Biochemist: What surface does the binder cover on this target, a bacterial PEBP family protein?

Structural biologist: Mostly strands and loops rich in polar and charged side chains, plus a bit of helix. Every structure and outcome here is a computed prediction, not a laboratory measurement.

Biochemist: The target is: MKPSARHFAQRLAGAFLAASLPFAAAAGSFKAEVWADNWFSLHVGERFVGEDSVPITTERSFNSETLRFDADYPLVLNFTIKDFKQNDTGLEYIGSARQQIGDGGFIMQVTDTATQKVVAVSDSAVKCEVIHKAPLVPSCVSSSDPSVASCGATISEEPANWKAAGFDTSAWDNATVYSAADIGAKQGYFDVTWDPAARLIWTSDLKADNTLLCKLTVNAP

The starting design, a two-helix minibinder and our first lead, is: MEGLTPEEKQEVNFEKLERQLDFLKGRVAKLVKLLRQGKAGTPEADEAIELVEDQIENIIELLKEM

Modelled complex:
């Protein structure tokens, strides 16, 4: 039985007329290993590949995920990445002594499973757009009754067709690289053997930038 | 999961549950290893117990949404 949520690429490029045809792009088999603080989804092009198995309803999501997919190059990797927040103030533990602005964090690598070579990593080449930023007023973290009005938020819709191969990311920022200590990498981060080139990333604002759209296009080696 | 049919969403949720069960299995195995080493009651074993509890809670939350 094939799971209906799995996406696949044809294992064989289409058969064409005559032996003089150029090769068709061969479908590859890939493994994505991902750690996010706190949640992510992955589309390859427009196709849903998978998402964090723990929903973004808790600050406890620090698992790593392994997702498998078939695709042709170029791989258009589209990540939606979320830091936990209780509401649009961007805060967590609201109303308690632990009330705070949480930190983000993200790392991934994609391995071609036929060759066992890593073909994509998170690093400063990844382009990211922030679609949820809060609090705009950091001092609202000290409020006994924080509100979106007092904290401020910038919330944007996803750009139209942002997952498309031809989408222009020139206006998006390059990701910022962080150390494991700066991110506070924990739990599932340590369950993966990360390629030396794979880096922990976020935007330049670990605290206020809560929802990111991040893109990376991977050409055939 | 936007754009998926209800059947596709259900299949994704079963796949998520399977991954979370694997997480639990790994955490329990680590705890059992510590206990076999005679480390019951140590801070290391207490932390391993917390991680098992957290993963059980994650599974319960997923089941409630299915």
């Amino acid at each position: 039985m094939k799971p209906s949520a799995r996406h696949f690429a044809q294992r064989l490029a289409g058969a064409f007329l005559a032996a003089s045809l150029p090769f068709a792009a061969a479908a590859g088999s890939f493994k994505a290993e991902v750690w996010a603080d706190n949640w992510f989804s992955l589309h390859v092009g427009e196709r849903f590949v998978g998402e964090d198995s723990v929903p973004i309803t808790t600050e406890r999501s620090f698992n790593s995920e392994t997702l498998r997919f078939d695709a042709d190059y170029p791989l258009v990797l589209n990540f939606t990445i979320k830091d936990f927040k209780q509401n649009d103030t961007g805060l967590e533990y609201i109303g308690s002594a632990r009330q705070q602005i949480g930190d983000g964090g993200f790392i991934m690598q994609v391995t071609d499973t036929a060759t066992q070579k890593v073909v994509a990593v998170s690093d400063s080449a990844v382009k990211c757009e922030v679609i949820h930023k809060a609090p705009l007023v950091p001092s609202c973290v000290s409020s006994s009754d924080p509100s979106v009005a007092s904290c401020g938020a910038t919330i944007s819709e996803e750009p139209a067709n942002w997952k498309a191969a031809g989408f222009d990311t020139s206006a998006w920022d390059n990701a910022t690289v962080y150390s494991a200590a700066d991110i506070g990498a924990k739990q599932g981060y340590f369950d993966v053997t990360w390629d030396p080139a794979a880096r922990l990333i976020w935007t330049s604002d670990l605290k206020a930038d809560n929802t990111l759209l991040c893109k990376l296009t991977v050409n055939a080696p | 999961m936007e754009g998926l049919t209800p059947e596709e969403k259900q299949e994704v949720n079963f796949e998520k549950l399977e991954r979370q069960l694997d997480f639990l299995k790994g955490r329990v195995a680590k705890l059992v290893k510590l206990l076999r080493q005679g480390k019951a009651g140590t801070p290391e074993a207490d932390e391993a117990i917390e991680l098992v509890e957290d993963q059980i809670e994650n599974i319960i939350e997923l089941l409630k949404e299915m």

Round one changes binder Asp22 to Glu, Arg27 to Lys and Asp54 to Asn. Asp22 has no stable contact, Arg27 hydrogen-bonds to target Gln187, and Asp54 grazes target Arg60. Good idea or bad?

Structural biologist: Bad; predicted binding drops sharply. The variant has no reliable placement on the target, so contacts cannot explain why such conservative substitutions cost so much.

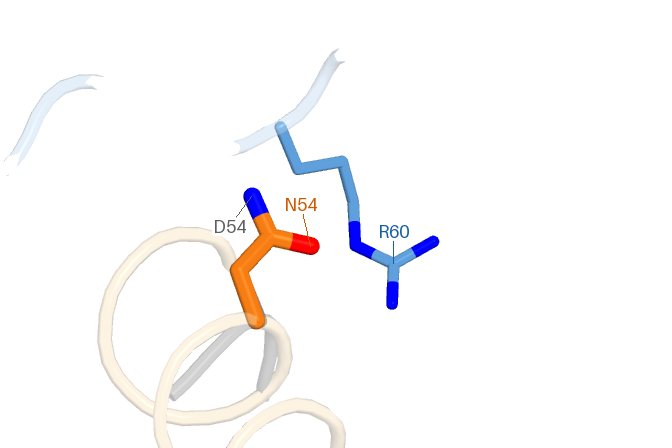
Asp54 to Asn overlaid on the lead's pose near target Arg60, with the old side chain gray, the new orange and target residues blue. Here and below, any dashes link polar atoms that lie close in one sampled model; only those that persist from model to model count as bonds in the text.

Biochemist: Next, Arg27 to Tyr, Asn58 to Asp and Glu61 to Tyr. Arg27 bonds to target Gln187, Asn58 rests against target Val54, and Glu61 is free. Claim: variant and lead bind about equally. True or false?

Structural biologist: False; the variant is predicted to bind far worse, with no dependable pose. A charge beside a valine may be unwelcome, but that substitution isn't isolated.

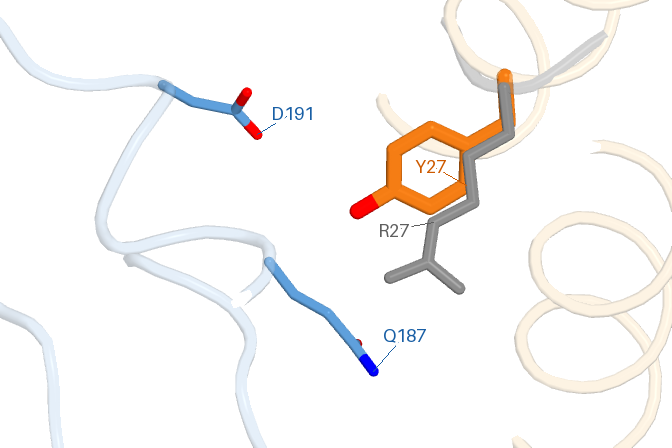
Arg27 to Tyr overlaid near target Gln187 and Asp191.

Biochemist: Take Glu7 to Pro, Arg19 to Leu and Phe23 to Ile. Glu7 has no steady partner. Arg19 touches target Ser53, hydrogen-bonds to the Glu51 backbone and salt-bridges Glu65; Phe23 lies against target Asn63 and Glu65. Is the binder improved?

Structural biologist: It appears not; predicted binding worsens greatly, and docking is uncertain. Leucine cannot make arginine's polar bonds, a plausible cause.

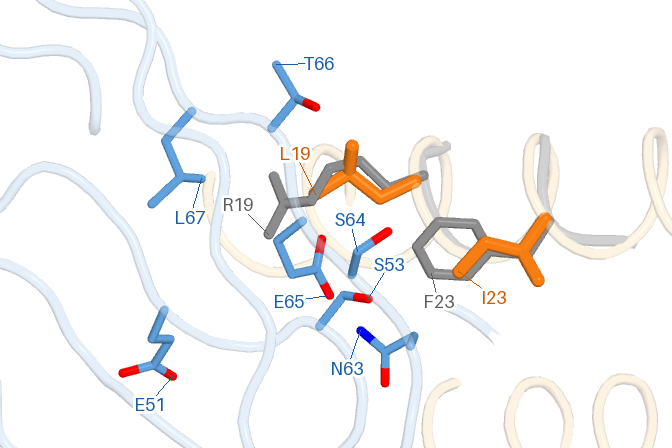
Arg19 to Leu and Phe23 to Ile overlaid near target Glu51, Ser53, Asn63 and Glu65.

Biochemist: Now Glu15 to Ser, Asp54 to Thr and Glu57 to Asp. Glu15 salt-bridges target Arg6, Asp54 brushes target Arg60, and Glu57 is unengaged. Which direction does binding move?

Structural biologist: Downward, in the prediction, with no trustworthy pose. Removing two acids near target arginines might weaken the attraction.

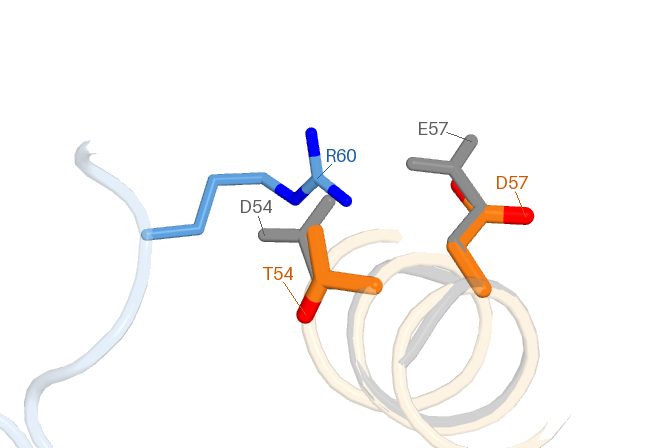
Asp54 to Thr and Glu57 to Asp overlaid near target Arg60.

Biochemist: What about Glu7 to Val, Arg19 to Ser and Glu57 to Gln? Only Arg19 has steady contacts, with target Glu51, Ser53 and Glu65. Good idea or bad?

Structural biologist: Bad; computed affinity falls steeply and the binder finds no clear seat. Short, uncharged serine probably cannot bridge those residues, though the other substitutions may contribute.

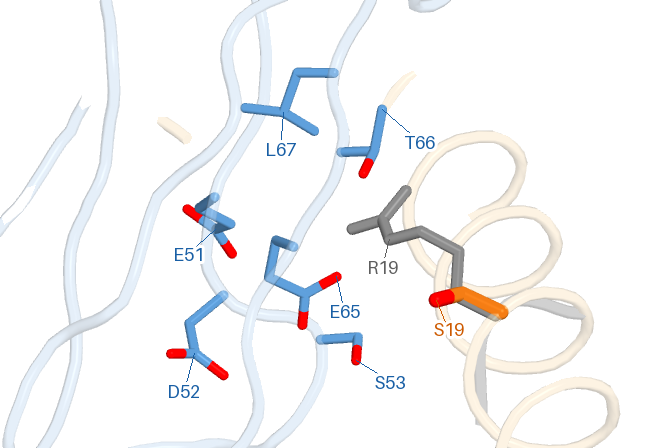
Arg19 to Ser overlaid near target Glu51, Ser53 and Glu65.

Biochemist: Then Glu8 to Val, Gln20 to Asp and Leu51 to Glu. Glu8 skims target Ser4 and Ala5. Gln20 hydrogen-bonds to the target's Ser53 backbone and nestles against Ser53 and Val54; Leu51 leans on target Gln187. Binding stays about equal: true or false?

Structural biologist: False; it is predicted to be much weaker, and the pose is unresolved. Aspartate is shorter than glutamine and lacks its side-chain hydrogen-bond donor, which may matter here.

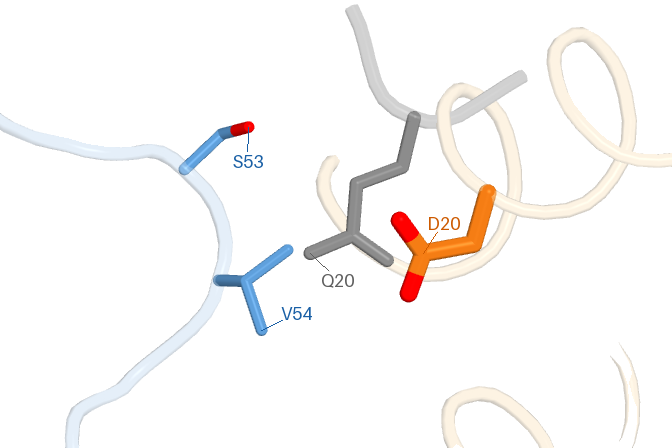
Gln20 to Asp beside target Ser53 and Val54.

Biochemist: Consider Glu11 to Lys, Arg19 to Glu and Arg27 to Lys. Glu11 has no regular partner, Arg19 pairs with target Glu65, and Arg27 bonds to target Gln187. Does this improve the binder?

Structural biologist: It appears not; modelled binding is far worse, without a credible pose. Glutamate at binder position 19 would face target Glu51 and Glu65, likely turning attraction into repulsion.

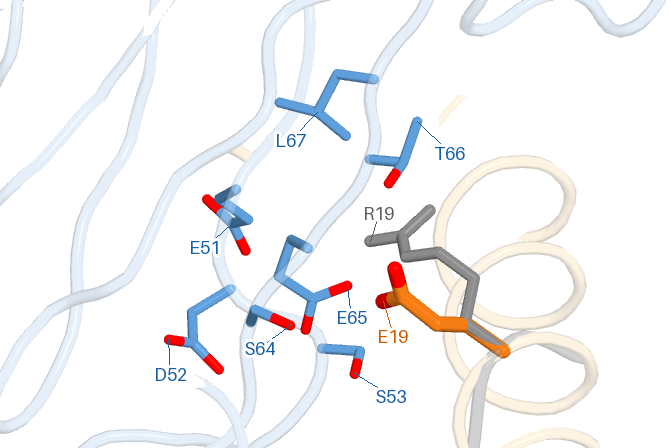
Arg19 to Glu overlaid near target Glu51, Ser53 and Glu65.

Biochemist: Next come Val12 to Met, Lys30 to Asn and Asn58 to Asp. They start against the target's Phe48, Asp191 and Val54 respectively, Lys30 through a salt bridge. Which way does binding go?

Structural biologist: Far downward, as predicted, with no settled placement. Asparagine cannot keep that salt bridge, and Asp58 again accompanies a loss, but their shares are inseparable.

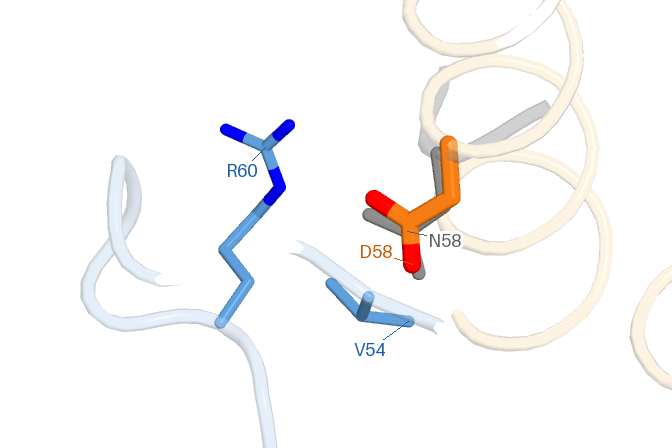
Asn58 to Asp overlaid near target Val54 and Arg60.

Biochemist: How about Arg19 to Val, Leu51 to Ser and Asn58 to Val? Arg19 engages target Glu51, Ser53 and Glu65, Leu51 meets target Gln187, and Asn58 meets target Val54. Good idea or bad?

Structural biologist: Bad; expected affinity plunges, and no convincing pose emerges. Every variant lacking Arg19 fares badly, suggesting its reach and charge matter, although it never changes alone.

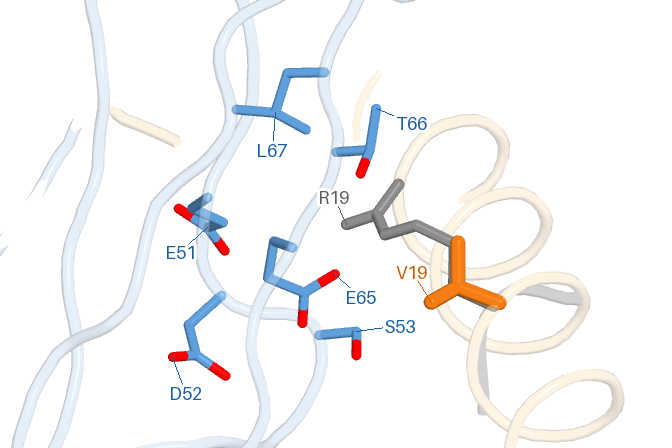
Arg19 to Val overlaid near target Glu51, Ser53 and Glu65.

Biochemist: Now Met1 to Ser, Glu8 to Gln and Glu61 to Phe. Met1 covers target Phe48 and Glu51, with a backbone hydrogen bond to Glu51. Glu8 just reaches target Ser4 and Ala5; Glu61 is free. Claim: binding is about the same.

Structural biologist: False; it is computed to be worse, with an uncertain pose. Serine probably offers target Phe48 too little hydrophobic surface.

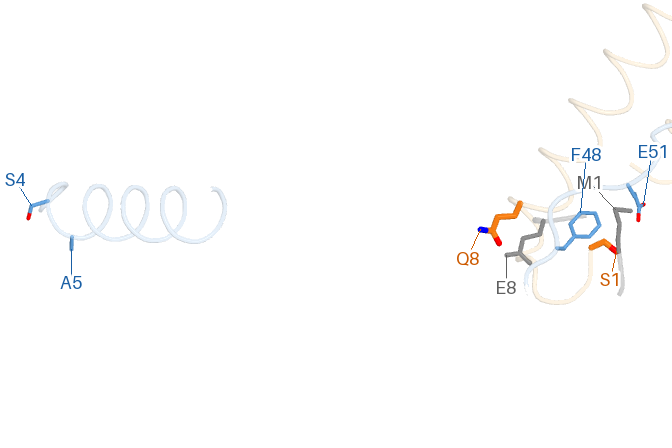
Met1 to Ser and Glu8 to Gln with target Ser4, Ala5, Phe48 and Glu51.

Biochemist: Take Phe23 to His, Asp54 to Asn and Asn58 to Ala. Phe23 lies against target Asn63 and Glu65, Asp54 grazes target Arg60, and Asn58 touches target Val54. Is the binder improved?

Structural biologist: It appears so, by a large predicted margin, and this becomes the current lead. His23 keeps the Asn63 contact and hydrogen-bonds to Glu65, while Asn54 and Ala58 keep their predecessors' contacts. The pose shifts, and Met1 loses its backbone bond. A polar ring plausibly suits this polar patch better than phenylalanine, but credit belongs to the trio.

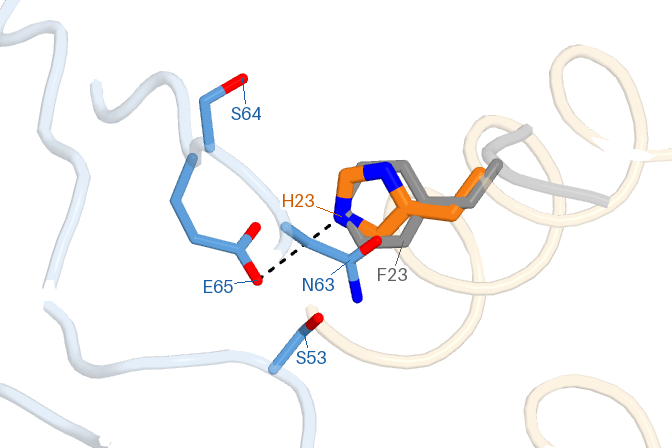
Phe23 to His among target Ser53, Asn63 and Glu65.

Biochemist: From there, Gln20 to Tyr, Arg27 to Glu and Gln55 to Val. Gln20 holds target Ser53 and Val54, Arg27 now hydrogen-bonds to target Asn63, and Gln55 brushes target Val54 and Asn63. Which direction does binding move?

Structural biologist: Steeply downward, by prediction. The binder sits differently: Tyr20 contacts target Phe190 and hydrogen-bonds to Asp191, Val55 also meets Phe190, and Glu27 grazes target Ala180. These contacts apparently don't compensate for the ones abandoned.

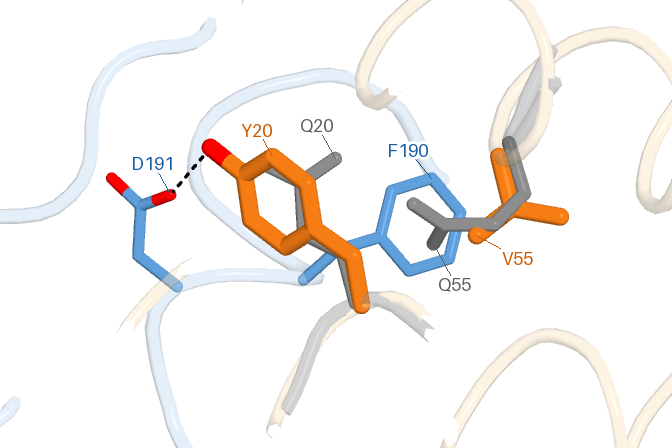
Gln20 to Tyr and Gln55 to Val near target Phe190 and Asp191, with the old binder overlaid on the new pose.

Biochemist: What of Glu50 to Arg, Leu51 to Lys and Glu61 to Ile? Glu50 salt-bridges target Arg60, Leu51 rests on target Gln187, and Glu61 skims target Pro55. Good idea or bad?

Structural biologist: Bad; predicted binding falls far below the current lead's, with no reliable pose. Two new positive charges near target Arg60 would probably repel it.

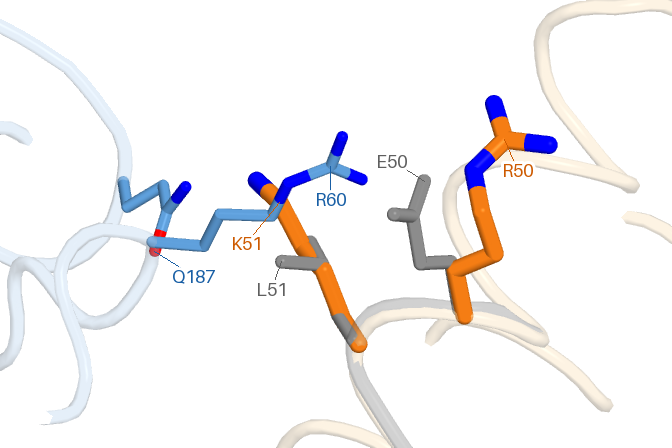
Leu51 to Lys and Glu50 to Arg overlaid near target Arg60 and Gln187.

Biochemist: Then Gly26 to Lys, Arg27 to Lys and Leu51 to Asp. Gly26 has no steady contact, Arg27 bonds to target Asn63, and Leu51 touches target Gln187. Claim: this and the current lead bind about equally.

Structural biologist: False; the variant is predicted to bind better and takes the lead. Lys26 salt-bridges target Asp191, Lys27 keeps the Asn63 bond, and Asp51 salt-bridges target Arg60 while hydrogen-bonding to Gln187. Elsewhere, His23 gains a bond to target Ser53, and Arg19 and Glu47 press against target Glu65 and Arg60 respectively. Complementary charges likely help, though not automatically: glutamate at binder position 51 belonged to a losing set on the starting design.

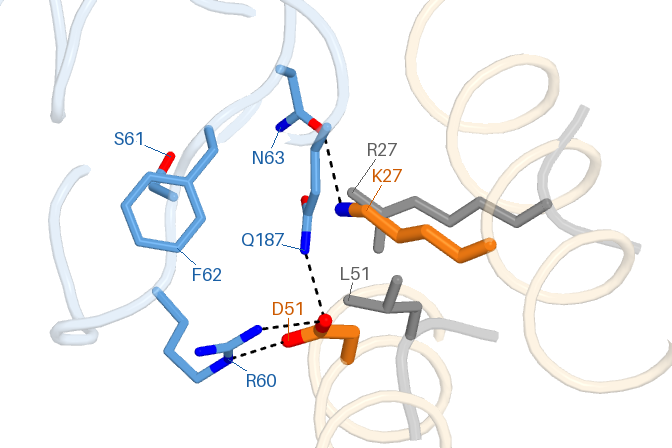
Arg27 to Lys and Leu51 to Asp with target Arg60, Asn63 and Gln187.

Biochemist: Now Lys16 to Glu, Gln20 to Ala and Gln55 to Lys. Lys16 salt-bridges target Glu51 and touches Ser53, Gln20 bonds to the target's Ser53 backbone, and Gln55 lightly touches target Val54 and Asn63. Is the binder improved?

Structural biologist: It appears not; predicted binding worsens greatly, and placement is uncertain. Glu16 would likely repel target Glu51, and alanine cannot make glutamine's side-chain bond.

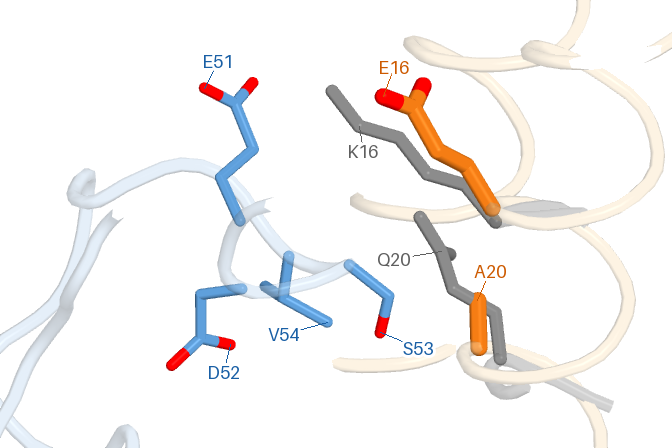
Lys16 to Glu and Gln20 to Ala overlaid near target Glu51, Ser53 and Val54.

Biochemist: Which design is best overall?

Structural biologist: The one carrying Phe23 to His, Gly26 to Lys, Arg27 to Lys, Leu51 to Asp, Asp54 to Asn and Asn58 to Ala. It has a confidently modelled interface and is predicted to bind far better than the start.

Its sequence is: MEGLTPEEKQEVNFEKLERQLDHLKKKVAKLVKLLRQGKAGTPEADEAIEDVENQIEAIIELLKEM

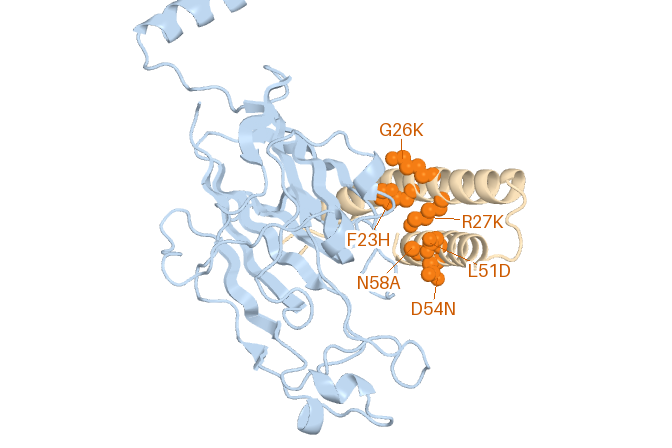
The final complex, with the target pale blue, the binder pale orange and substituted side chains as orange spheres.

Biochemist: So what does this target want?

Structural biologist: The predictions favor hydrophobic binder residues at positions 1, 4 and 12 around target Phe48, and positive Lys16, Arg19 and Lys26 opposite target Glu51, Glu65 and Asp191. They favor hydrogen bonding from Gln20 to the target's Ser53 backbone, His23 to target Ser53 and Glu65, and Lys27 to target Asn63. On the second helix, acidic Glu47 and Asp51 suit target Arg60, with Asp51 also reaching Gln187.

Since substitutions always come in threes, individual roles remain inferences. Still, the predictions argue against replacing Arg19 or Gln20, putting acids at binder positions 16 or 19, or placing positive charges opposite target Arg60.